Q: How does a binder grip a protein face where aromatic rings lie exposed among charged side chains? The target is a cold shock domain-containing protein from the Terrabacteria group, and the binder is a nanobody.

Target sequence: MAAAIDDGKITKIKGSDRQTGTVLWYSSARGFGFITSQSGPDVFVHRRAIVDGSILQEGQIVDYVEVAGQKGPQADEVRVRTP

Starting nanobody: QVQLVESGGGLVQAGDSLRLSCAASGRTSSTAAYAWFRQAPGKEREFVAAILLRARFTYYADSVRGRFTISKDNAKNTVNLRMNSLKSEDTAIYYCAANLRKNYKEFFEPEGYNYWGQGTQVTVSS

Structure prediction before any mutation:
């Protein structure tokens, strides 16, 4: 319920349904990888969930929404965080 | 220090189902993934399916997706492969493998697995 503060950075009004995580591994050839979660198991990411056109690389910091998938938690709306 | 023993192989007809089991014993608590691989005569060992325990994720080779199911029975400490709609192309020795490392890039290649079972033969006749 806190309002977003916009000083050149975009944040969600209700705090985060988004998490920050680190890319553990990603294969562009296979089209998927895994990223860390702040509070649970590692999270699967499919290339179609990467919305900023990035090709993920090990060690990159991303933000994403964790959603439930048939085969376990998945990342959606994945964006690479630029320092 | 993980021992793996496969069972459930045999001769079946095309279209049949078969269930393979892999009994895991020893120091299994640190296992990051289990997988099934298969090897047909004259071919290299190929990936079939994996279950990644930390991510609670299963993955399948394209050739078996929709027909095969990998699962883990924690009570029996077994990794199972249910194989439906079997084809002659599924004929192979099926191997269970375990990976204790957390390196995800190694879960889909034979080189990423340190512990292997002896294999169980599956033969699918037309």
């Amino acid at each position: 319920m806190a309002a977003a503060i916009d000083d050149g950075k975009i944040t969600k009004i209700k705090g985060s349904d988004r998490q920050t995580g680190t890319v553990l591994w990603y294969s562009s050839a296979r089209g998927f990888g895994f990223i860390t979660s702040q509070s649970g198991p590692d999270v699967f990411v499919h290339r179609r969930a990467i919305v900023d056109g990035s090709i993920l690389q090990e060690g990159q910091i991303v933000d994403y929404v964790e959603v439930a998938g048939q085969k376990g938690p998945q990342a959606d709306e994945v964006r690479v965080r630029t320092p | 220090q993980v021992q793996l023993v496969e069972s459930g192989g045999g001769l079946v007809q095309a279209g049949d189902s078969l269930r393979l089991s892999c009994a895991a014993s020893g120091r299994t608590s640190s296992t990051a993934a289990y997988a099934w691989f298969r090897q047909a005569p004259g071919k290299e060992r190929e990936f079939v399916a994996a279950i990644l325990l930390r991510a609670r994720f299963t993955y399948y080779a394209d050739s078996v997706r929709g027909r095969f199911t990998i699962s883990k029975d924690n009570a029996k400490n077994t990794v199972n492969l249910r194989m439906n709609s079997l084809k002659s192309e599924d004929t192979a020795i099926y191997y269970c493998a375990a990976n204790l490392r957390k390196n995800y890039k190694e879960f889909f290649e034979p080189e990423g697995y340190n512990y292997w079972g002896q294999g169980t033969q599956v033969t699918v006749s037309s």

A: It has to cover the rings without burying charges that have no partner. Every structure and outcome here is computed, and none is measured. Numbering runs sequentially along each chain, with no antibody scheme. The target's strands present W25, F32, F34 and F44, and its loops add R30, D42 and K71. The nanobody meets them mainly with CDR2 and CDR3. Each candidate is made from, and compared with, the incumbent, the best design so far.

Q: What is the expected effect of editing the nanobody from L to V at position 52, A to M at 55, K to M at 105 and F to Q at 108?

A: Binding is expected to diminish. The original residues cover target F34, D42, W25, R30 and F32, and the candidate has no reliable pose. Losing the ring at 108, which lies against the last three, may matter, but the edits cannot be separated.

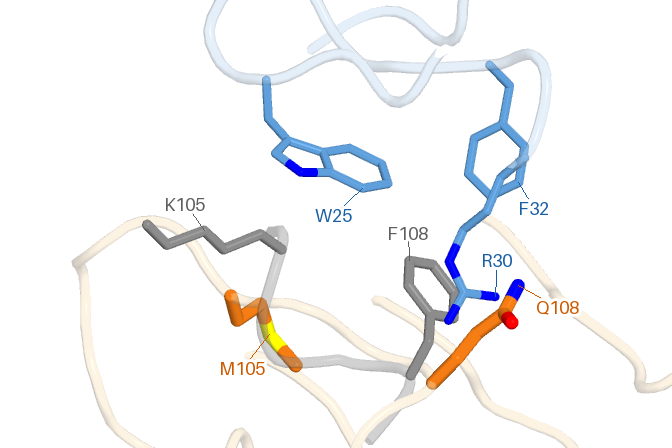
F to Q at 108 and K to M at 105, overlaid near target W25, R30 and F32, with old side chains gray, new ones orange and target residues blue. Each close-up shows one of several predicted models, with close polar atoms joined by dashes; the text follows the consensus of the predictions, so the two can differ.

Q: Claim: Y to K at position 59 with F to W at 108 beats the incumbent. Agree or disagree?

A: Disagree; it is predicted to bind worse. Binder Y59 and F108 both rest on target F32. Lysine removes one ring and tryptophan enlarges the other, which could spoil that fit, though the new placement is uncertain.

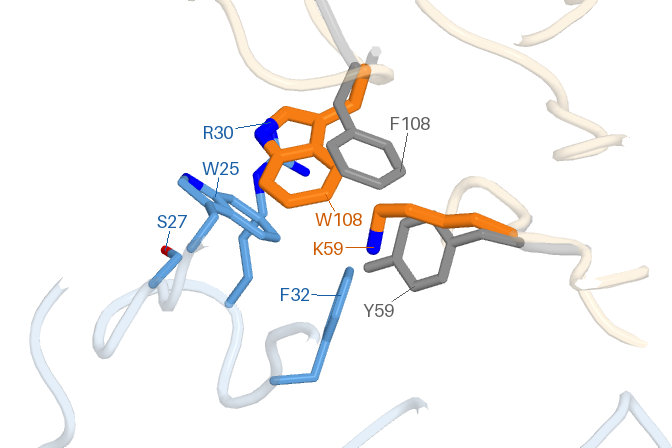
F to W at 108 and Y to K at 59, overlaid near target W25, R30 and F32.

Q: Evaluate K to L at position 105 with F to D at 108: better, worse or equivalent?

A: About equivalent in the prediction, so the starting design stays. Leucine lies against target W25 as lysine does. Aspartate gives up the ring's packing for a salt bridge to target R30, and binder N103 gains a backbone hydrogen bond to target W25. The gains and losses may roughly cancel.

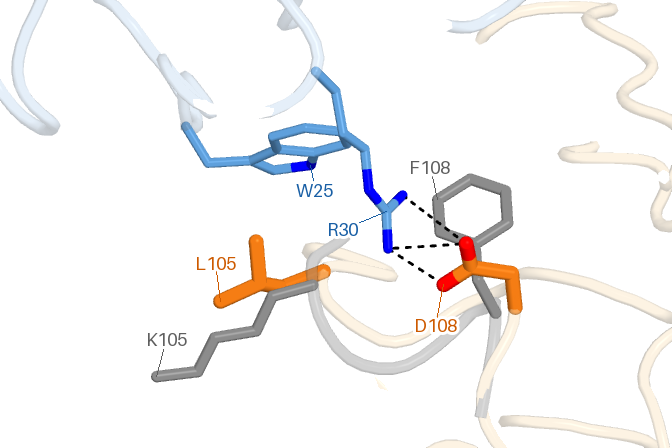
F to D at 108 and K to L at 105, beside target W25 and R30.

Q: Is A to I at position 55 with K to F at 105 worth synthesizing for tighter binding?

A: No, it is predicted to bind worse. Binder A55 fits against target F34 and D42, and binder K105 against target W25. No dependable pose emerges; perhaps branched isoleucine is too bulky for alanine's place, though the new ring could also be responsible.

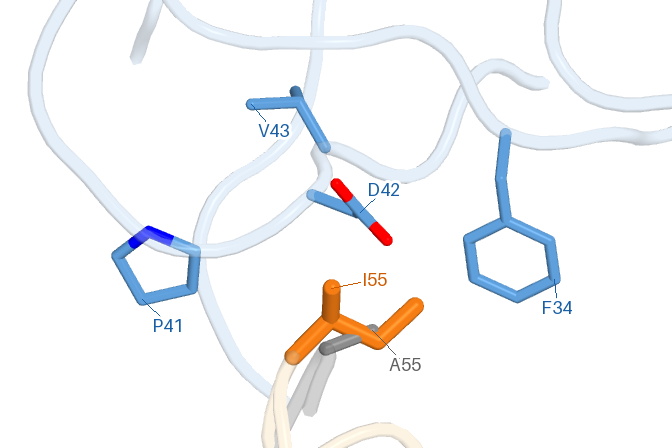
A to I at 55, overlaid near target F34, P41 and D42.

Q: Does A to S at position 33 with K to R at 102 reduce the hold on the target?

A: No, the predicted hold becomes far firmer, and this candidate is the new incumbent. Neither original residue touches the target steadily, nor does the serine in CDR1. In CDR3, however, R102 forms a salt bridge with target D42, while binder R54 loses its own. Arginine's broad, flat guanidinium group may meet that carboxylate better than lysine can from here, although an indirect effect of serine remains possible.

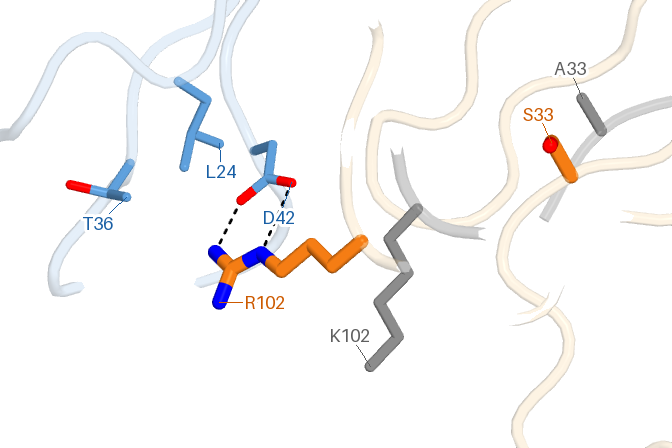
K to R at 102 and A to S at 33, with target L24, T36 and D42.

Q: What effect is expected from F to I at position 57 with Y to F at 104?

A: Binding is expected to diminish greatly. In this incumbent, F57 lies against target F32, F34 and F44. Binder Y104 contacts target L24, W25 and F34 and hydrogen-bonds to target D42. The candidate cannot be placed with confidence, plausibly because it lacks both a ring for the aromatic patch and a hydroxyl for the carboxylate.

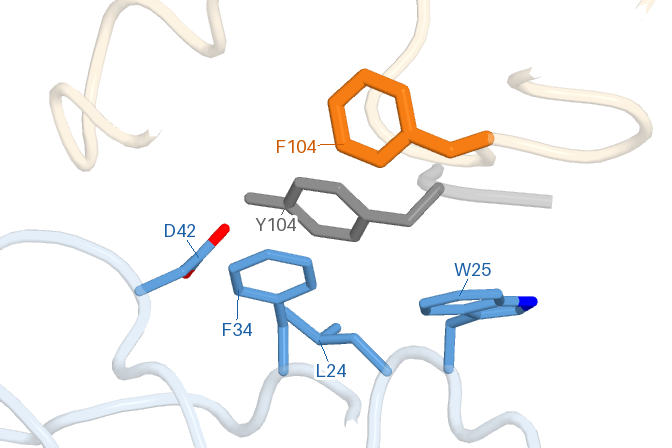
Y to F at 104, overlaid near target L24, W25, F34 and D42.

Q: Claim: Y to F at position 59, N to V at 99, K to E at 105 and F to D at 108 make a better binder. Agree or disagree?

A: Agree, it is predicted to bind far better, and all four edits pass into the incumbent. Position 59 loses its hydrogen bond to target R30, but its ring now reaches target F34 and F44 as well as F32. Binder D108 trades packing on target W25 and R30 for a salt bridge to that arginine. Binder E105 still leans on target W25, and position 99 still makes no steady contact.

The pose also shifts. Binder R56 gains a salt bridge to target E66 and contact with P73, while binder F57 leaves target F34 and reaches G72. Binder Y104 loses touch with target L24, and binder F107 with target W25. Shedding the hydroxyl may let ring 59 settle among the target's phenylalanines while aspartate takes over the arginine, but no edit is tested alone.

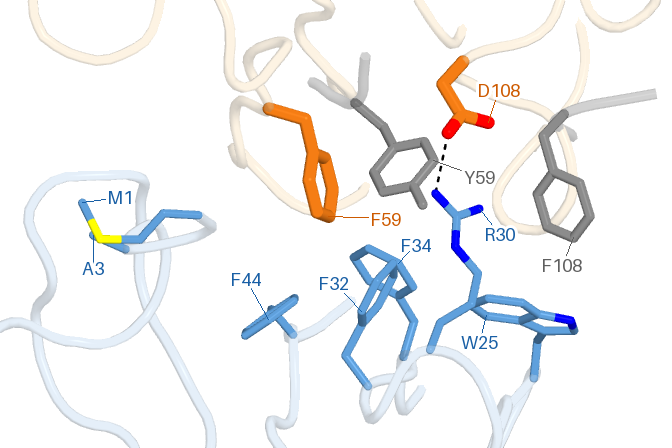
Y to F at 59 and F to D at 108, with target R30, F32, F34 and F44.

Q: Evaluate F to W at position 57 with Y to F at 104: better, worse or equivalent?

A: A far worse binder, as modelled. Tryptophan keeps target F44 and K71 and picks up F34, but loses G72 and Q74. Phenylalanine 104 only grazes target W25, without tyrosine's packing on F34 or its hydrogen bond to D42. Binder R56 parts from target E66 and P73, and binder T58 loses its backbone pairing with target K71. New links from binder R54 to target D42 and from binder E105 to target R30 apparently do not compensate.

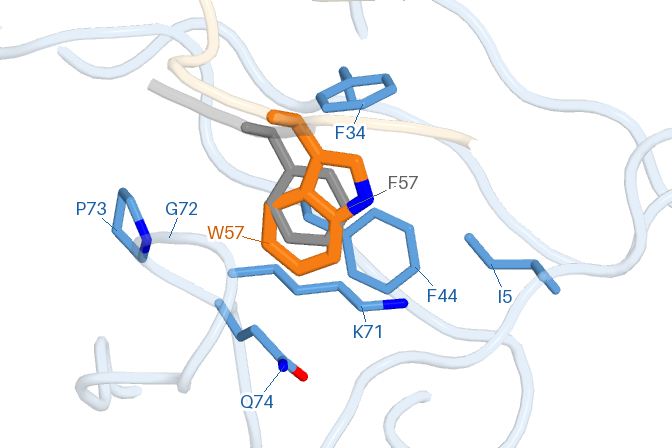
F to W at 57, with target F34, F44, K71, G72 and Q74.

Q: Is R to K at position 56 with F to P at 57 worth making for tighter binding?

A: No, computed binding is far worse, with no settled pose. Binder R56 pairs with target E66 and rests on P41 and P73, while binder F57 sits against target F44, K71, G72 and Q74. Lysine keeps the charge with less reach, and proline removes the aromatic ring and constrains the backbone, so this stretch of CDR2 may no longer fit.

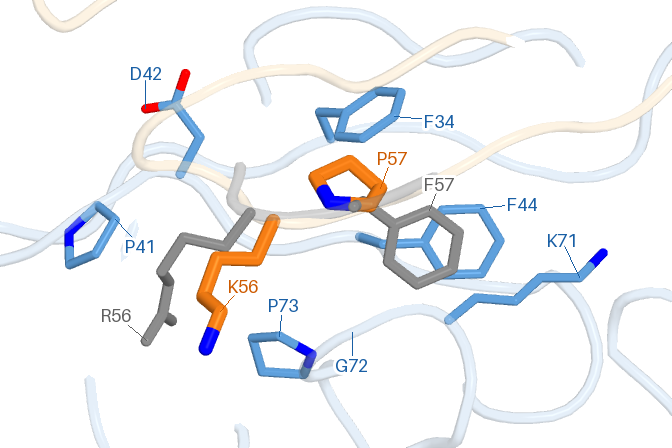
F to P at 57 and R to K at 56, overlaid near target P41, F44, K71 and P73.

Q: Do A to P at position 55, F to M at 59, R to L at 102 and Y to Q at 104 loosen the hold?

A: Yes, the predicted hold is greatly reduced. Binder A55, R102 and Y104 surround target D42, and binder F59 covers the target's phenylalanines. The new contacts are unknown, but leucine cannot form a salt bridge, and neither methionine nor glutamine offers an aromatic face.

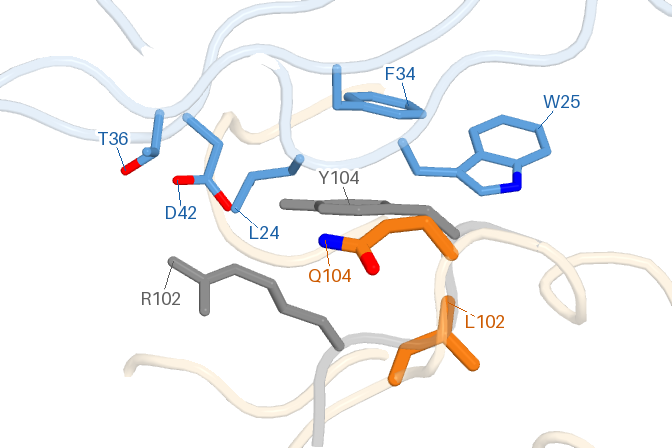
Y to Q at 104 and R to L at 102, overlaid near target L24, W25, F34 and D42.

Q: What is expected of L to I at position 52, L to P at 53, R to G at 56 and E to G at 105?

A: Much weaker binding is expected, and no clear pose results. Binder L52 touches target F34, whereas binder L53 has no steady contact. The glycines delete the side chains that meet target E66 and W25, and may also make both binder loops floppier.

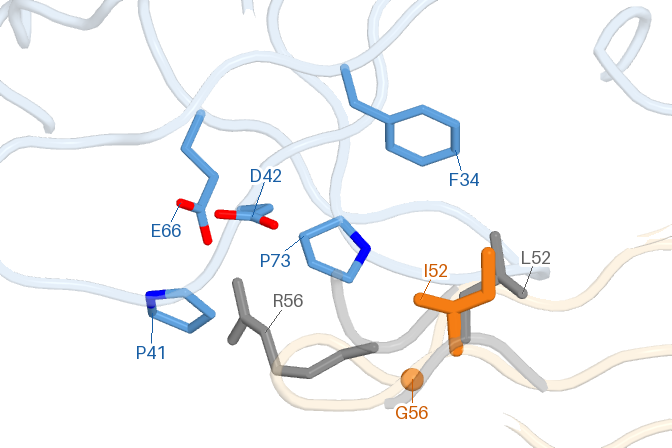
R to G at 56 and L to I at 52, overlaid near target F34, P41, E66 and P73.

Q: Claim: A to G at position 55, F to M at 57, Y to M at 104 and F to Y at 107 improve on the incumbent. Agree or disagree?

A: Disagree; modelled binding is far worse. Flexible methionines replace rings lying on target F44 and W25, and glycine removes the methyl beside target F34 and D42. Binder F107, which rests on target R30 and F32, acquires a hydroxyl. Poorer packing is a reasonable guess, with no trustworthy pose to confirm it.

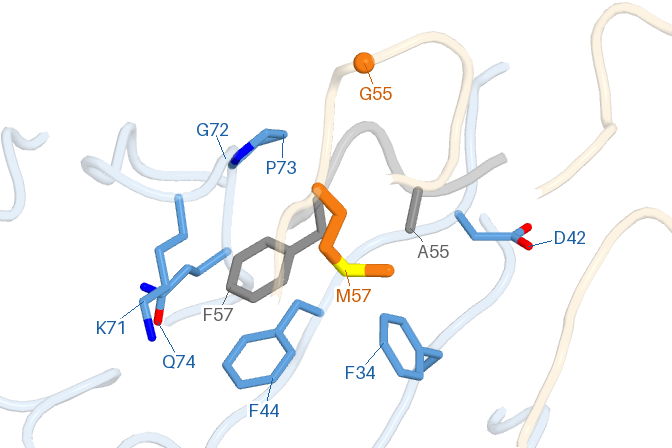
F to M at 57 and A to G at 55, overlaid near target F34, D42, F44 and K71.

Q: How does a candidate with F to V at position 57, R to L at 102, Y to W at 104 and F to M at 107 compare?

A: It is predicted to be a far worse binder, and its placement is unresolved. Binder R102 and Y104 give target D42 a salt bridge and a hydrogen bond, while rings 57 and 107 cover target F44 and F32. All the replacements are hydrophobic, which suggests that greasiness alone cannot substitute for shape and polar pairing.

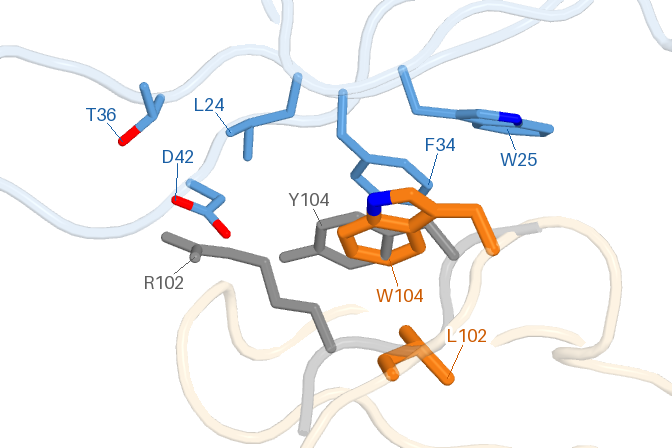
Y to W at 104 and R to L at 102, overlaid near target L24, W25, F34 and D42.

Q: For tighter binding, is it worth synthesizing R to Q at position 54, F to W at 59, E to Y at 105 and D to N at 108?

A: No, it is expected to bind far worse. Asparagine lacks the charge that pairs with target R30, and larger side chains at 59 and 105 might crowd the target's phenylalanines and W25. Binder R54 bonds to target D42 backbone to backbone, which glutamine could in principle preserve. Without a firm pose, these remain inferences.

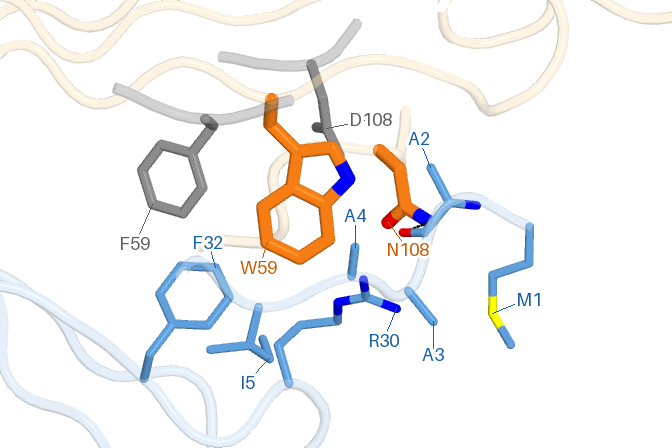
F to W at 59 and D to N at 108, with target R30 and F32.

Q: Do R to Y at position 56, F to L at 57, F to Y at 59 and Y to D at 104 reduce the hold?

A: Yes, the computed hold falls sharply, and no convincing arrangement appears. The edits remove the positive partner of target E66 and a ring on F44, and return a hydroxyl to the ring among the phenylalanines. Aspartate at 104 would also face target D42 with a like charge where tyrosine offers a hydrogen bond.

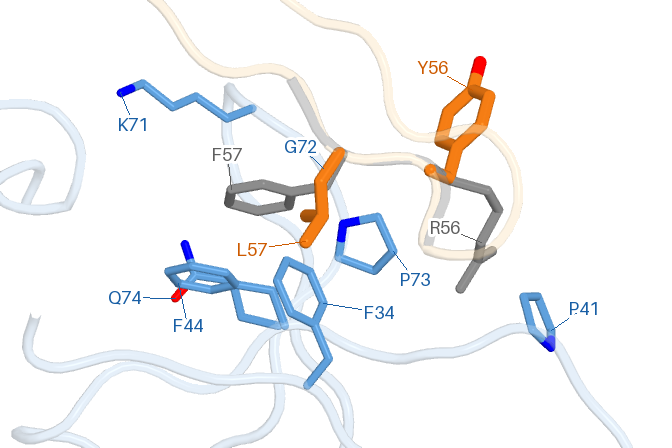
F to L at 57 and R to Y at 56, overlaid near target P41, F44, K71 and P73.

Q: What should follow from L to V at position 52, F to M at 57, R to A at 102 and Y to F at 104?

A: A large drop in predicted binding. Target D42 loses both the arginine and the hydroxyl that engage it, and the side chains on target F34 and F44 at positions 52 and 57 get smaller. Either loss could matter; the pose is too uncertain to tell.

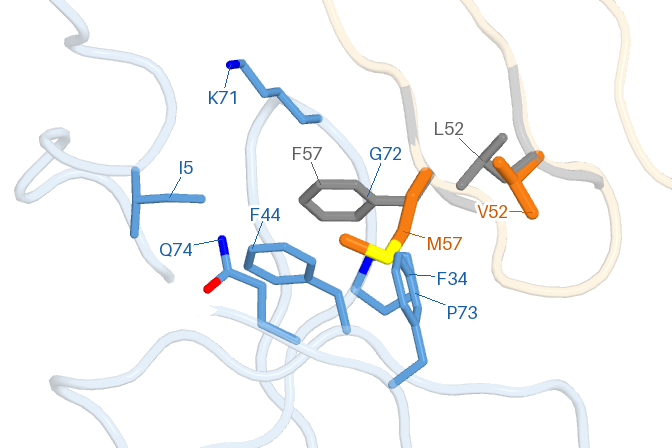
F to M at 57 and L to V at 52, overlaid near target F34, F44, K71 and Q74.

Q: Claim: T to P at position 58 with Y to I at 104 binds better than the incumbent. Agree or disagree?

A: Disagree; the prediction is far worse and gives no reliable pose. Binder T58 hydrogen-bonds to the backbone of target K71, and proline, with neither an amide hydrogen nor a hydroxyl, is poorly equipped for that. Isoleucine lacks tyrosine's flat face for target W25 and F34 and its donor for D42.

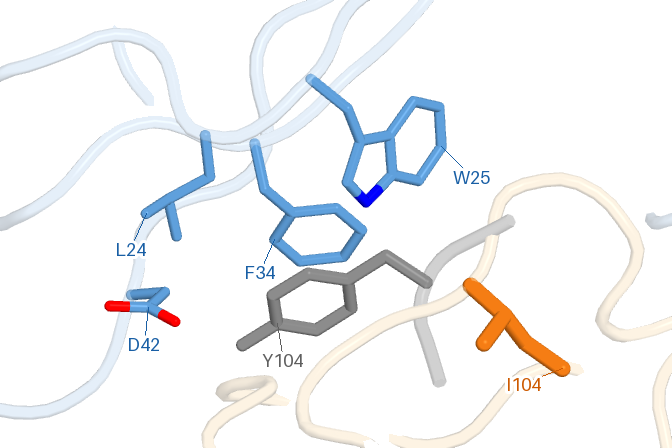
Y to I at 104, with target L24, W25, F34 and D42.

Q: Evaluate A to D at position 32, S to A at 33, R to K at 101 and D to F at 108: better, worse or equivalent?

A: Far worse, as computed. Positions 32, 33 and 101 make no steady target contact before or after. Phenylalanine 108 rests on target R30 and F32 in place of the salt bridge, binder F107 loses contact with that arginine, and binder R54 gains packing against target D42. The lost charge pair may matter, but aspartate brings no net gain in the earlier candidate with leucine at 105. Its value may depend on the pose, or the other edits may act indirectly.

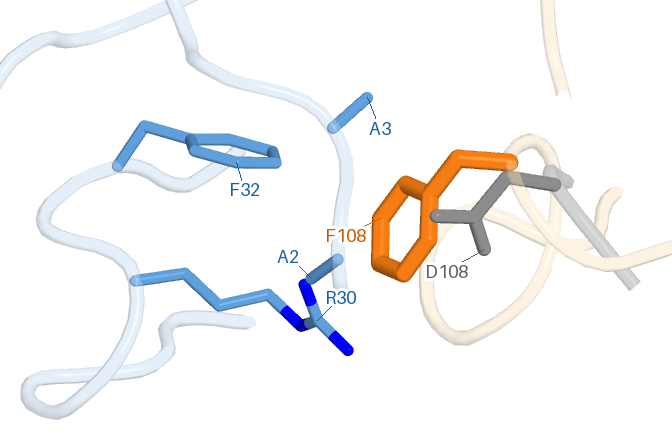
D to F at 108, with target R30 and F32.

Q: Which design is best overall?

A: The incumbent, predicted to bind far better than the start. It carries A to S at position 33, Y to F at 59, N to V at 99, K to R at 102, K to E at 105 and F to D at 108.

Its sequence: QVQLVESGGGLVQAGDSLRLSCAASGRTSSTASYAWFRQAPGKEREFVAAILLRARFTFYADSVRGRFTISKDNAKNTVNLRMNSLKSEDTAIYYCAAVLRRNYEEFDEPEGYNYWGQGTQVTVSS

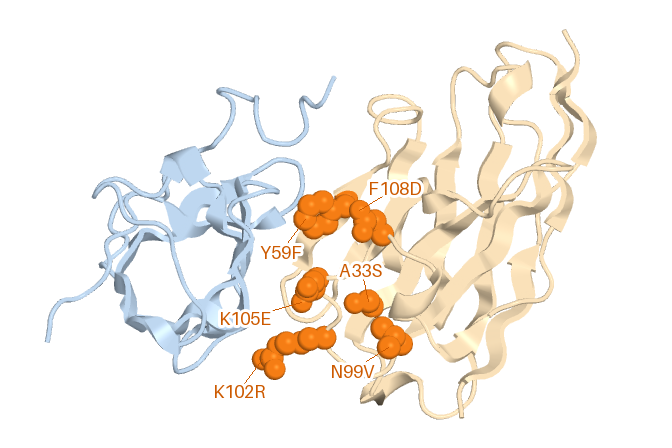
The whole final complex, with the target pale blue, the binder pale orange and side chains that differ from the start as orange spheres.

Q: What does this target want from a binder?

A: The predictions favor rings on its aromatic patch and matched partners for the surrounding charges. Binder F57, F59 and F107 cover the target's phenylalanines, helped by aliphatic L52 and small A55. Binder Y104 does both jobs, lying on target W25 and F34 while bonding to D42, and binder E105 adds packing on the tryptophan. The favored salt bridges join binder R102 to target D42, binder R56 to target E66, and binder D108 to target R30. Binder R54 and T58 supply backbone hydrogen bonds.

The predictions disfavor candidates that replace F57 or Y104, remove those charge pairs, or put proline or glycine into the contacting stretch of CDR2. Because the edits always come in groups, this pattern is better supported than the contribution of any single residue.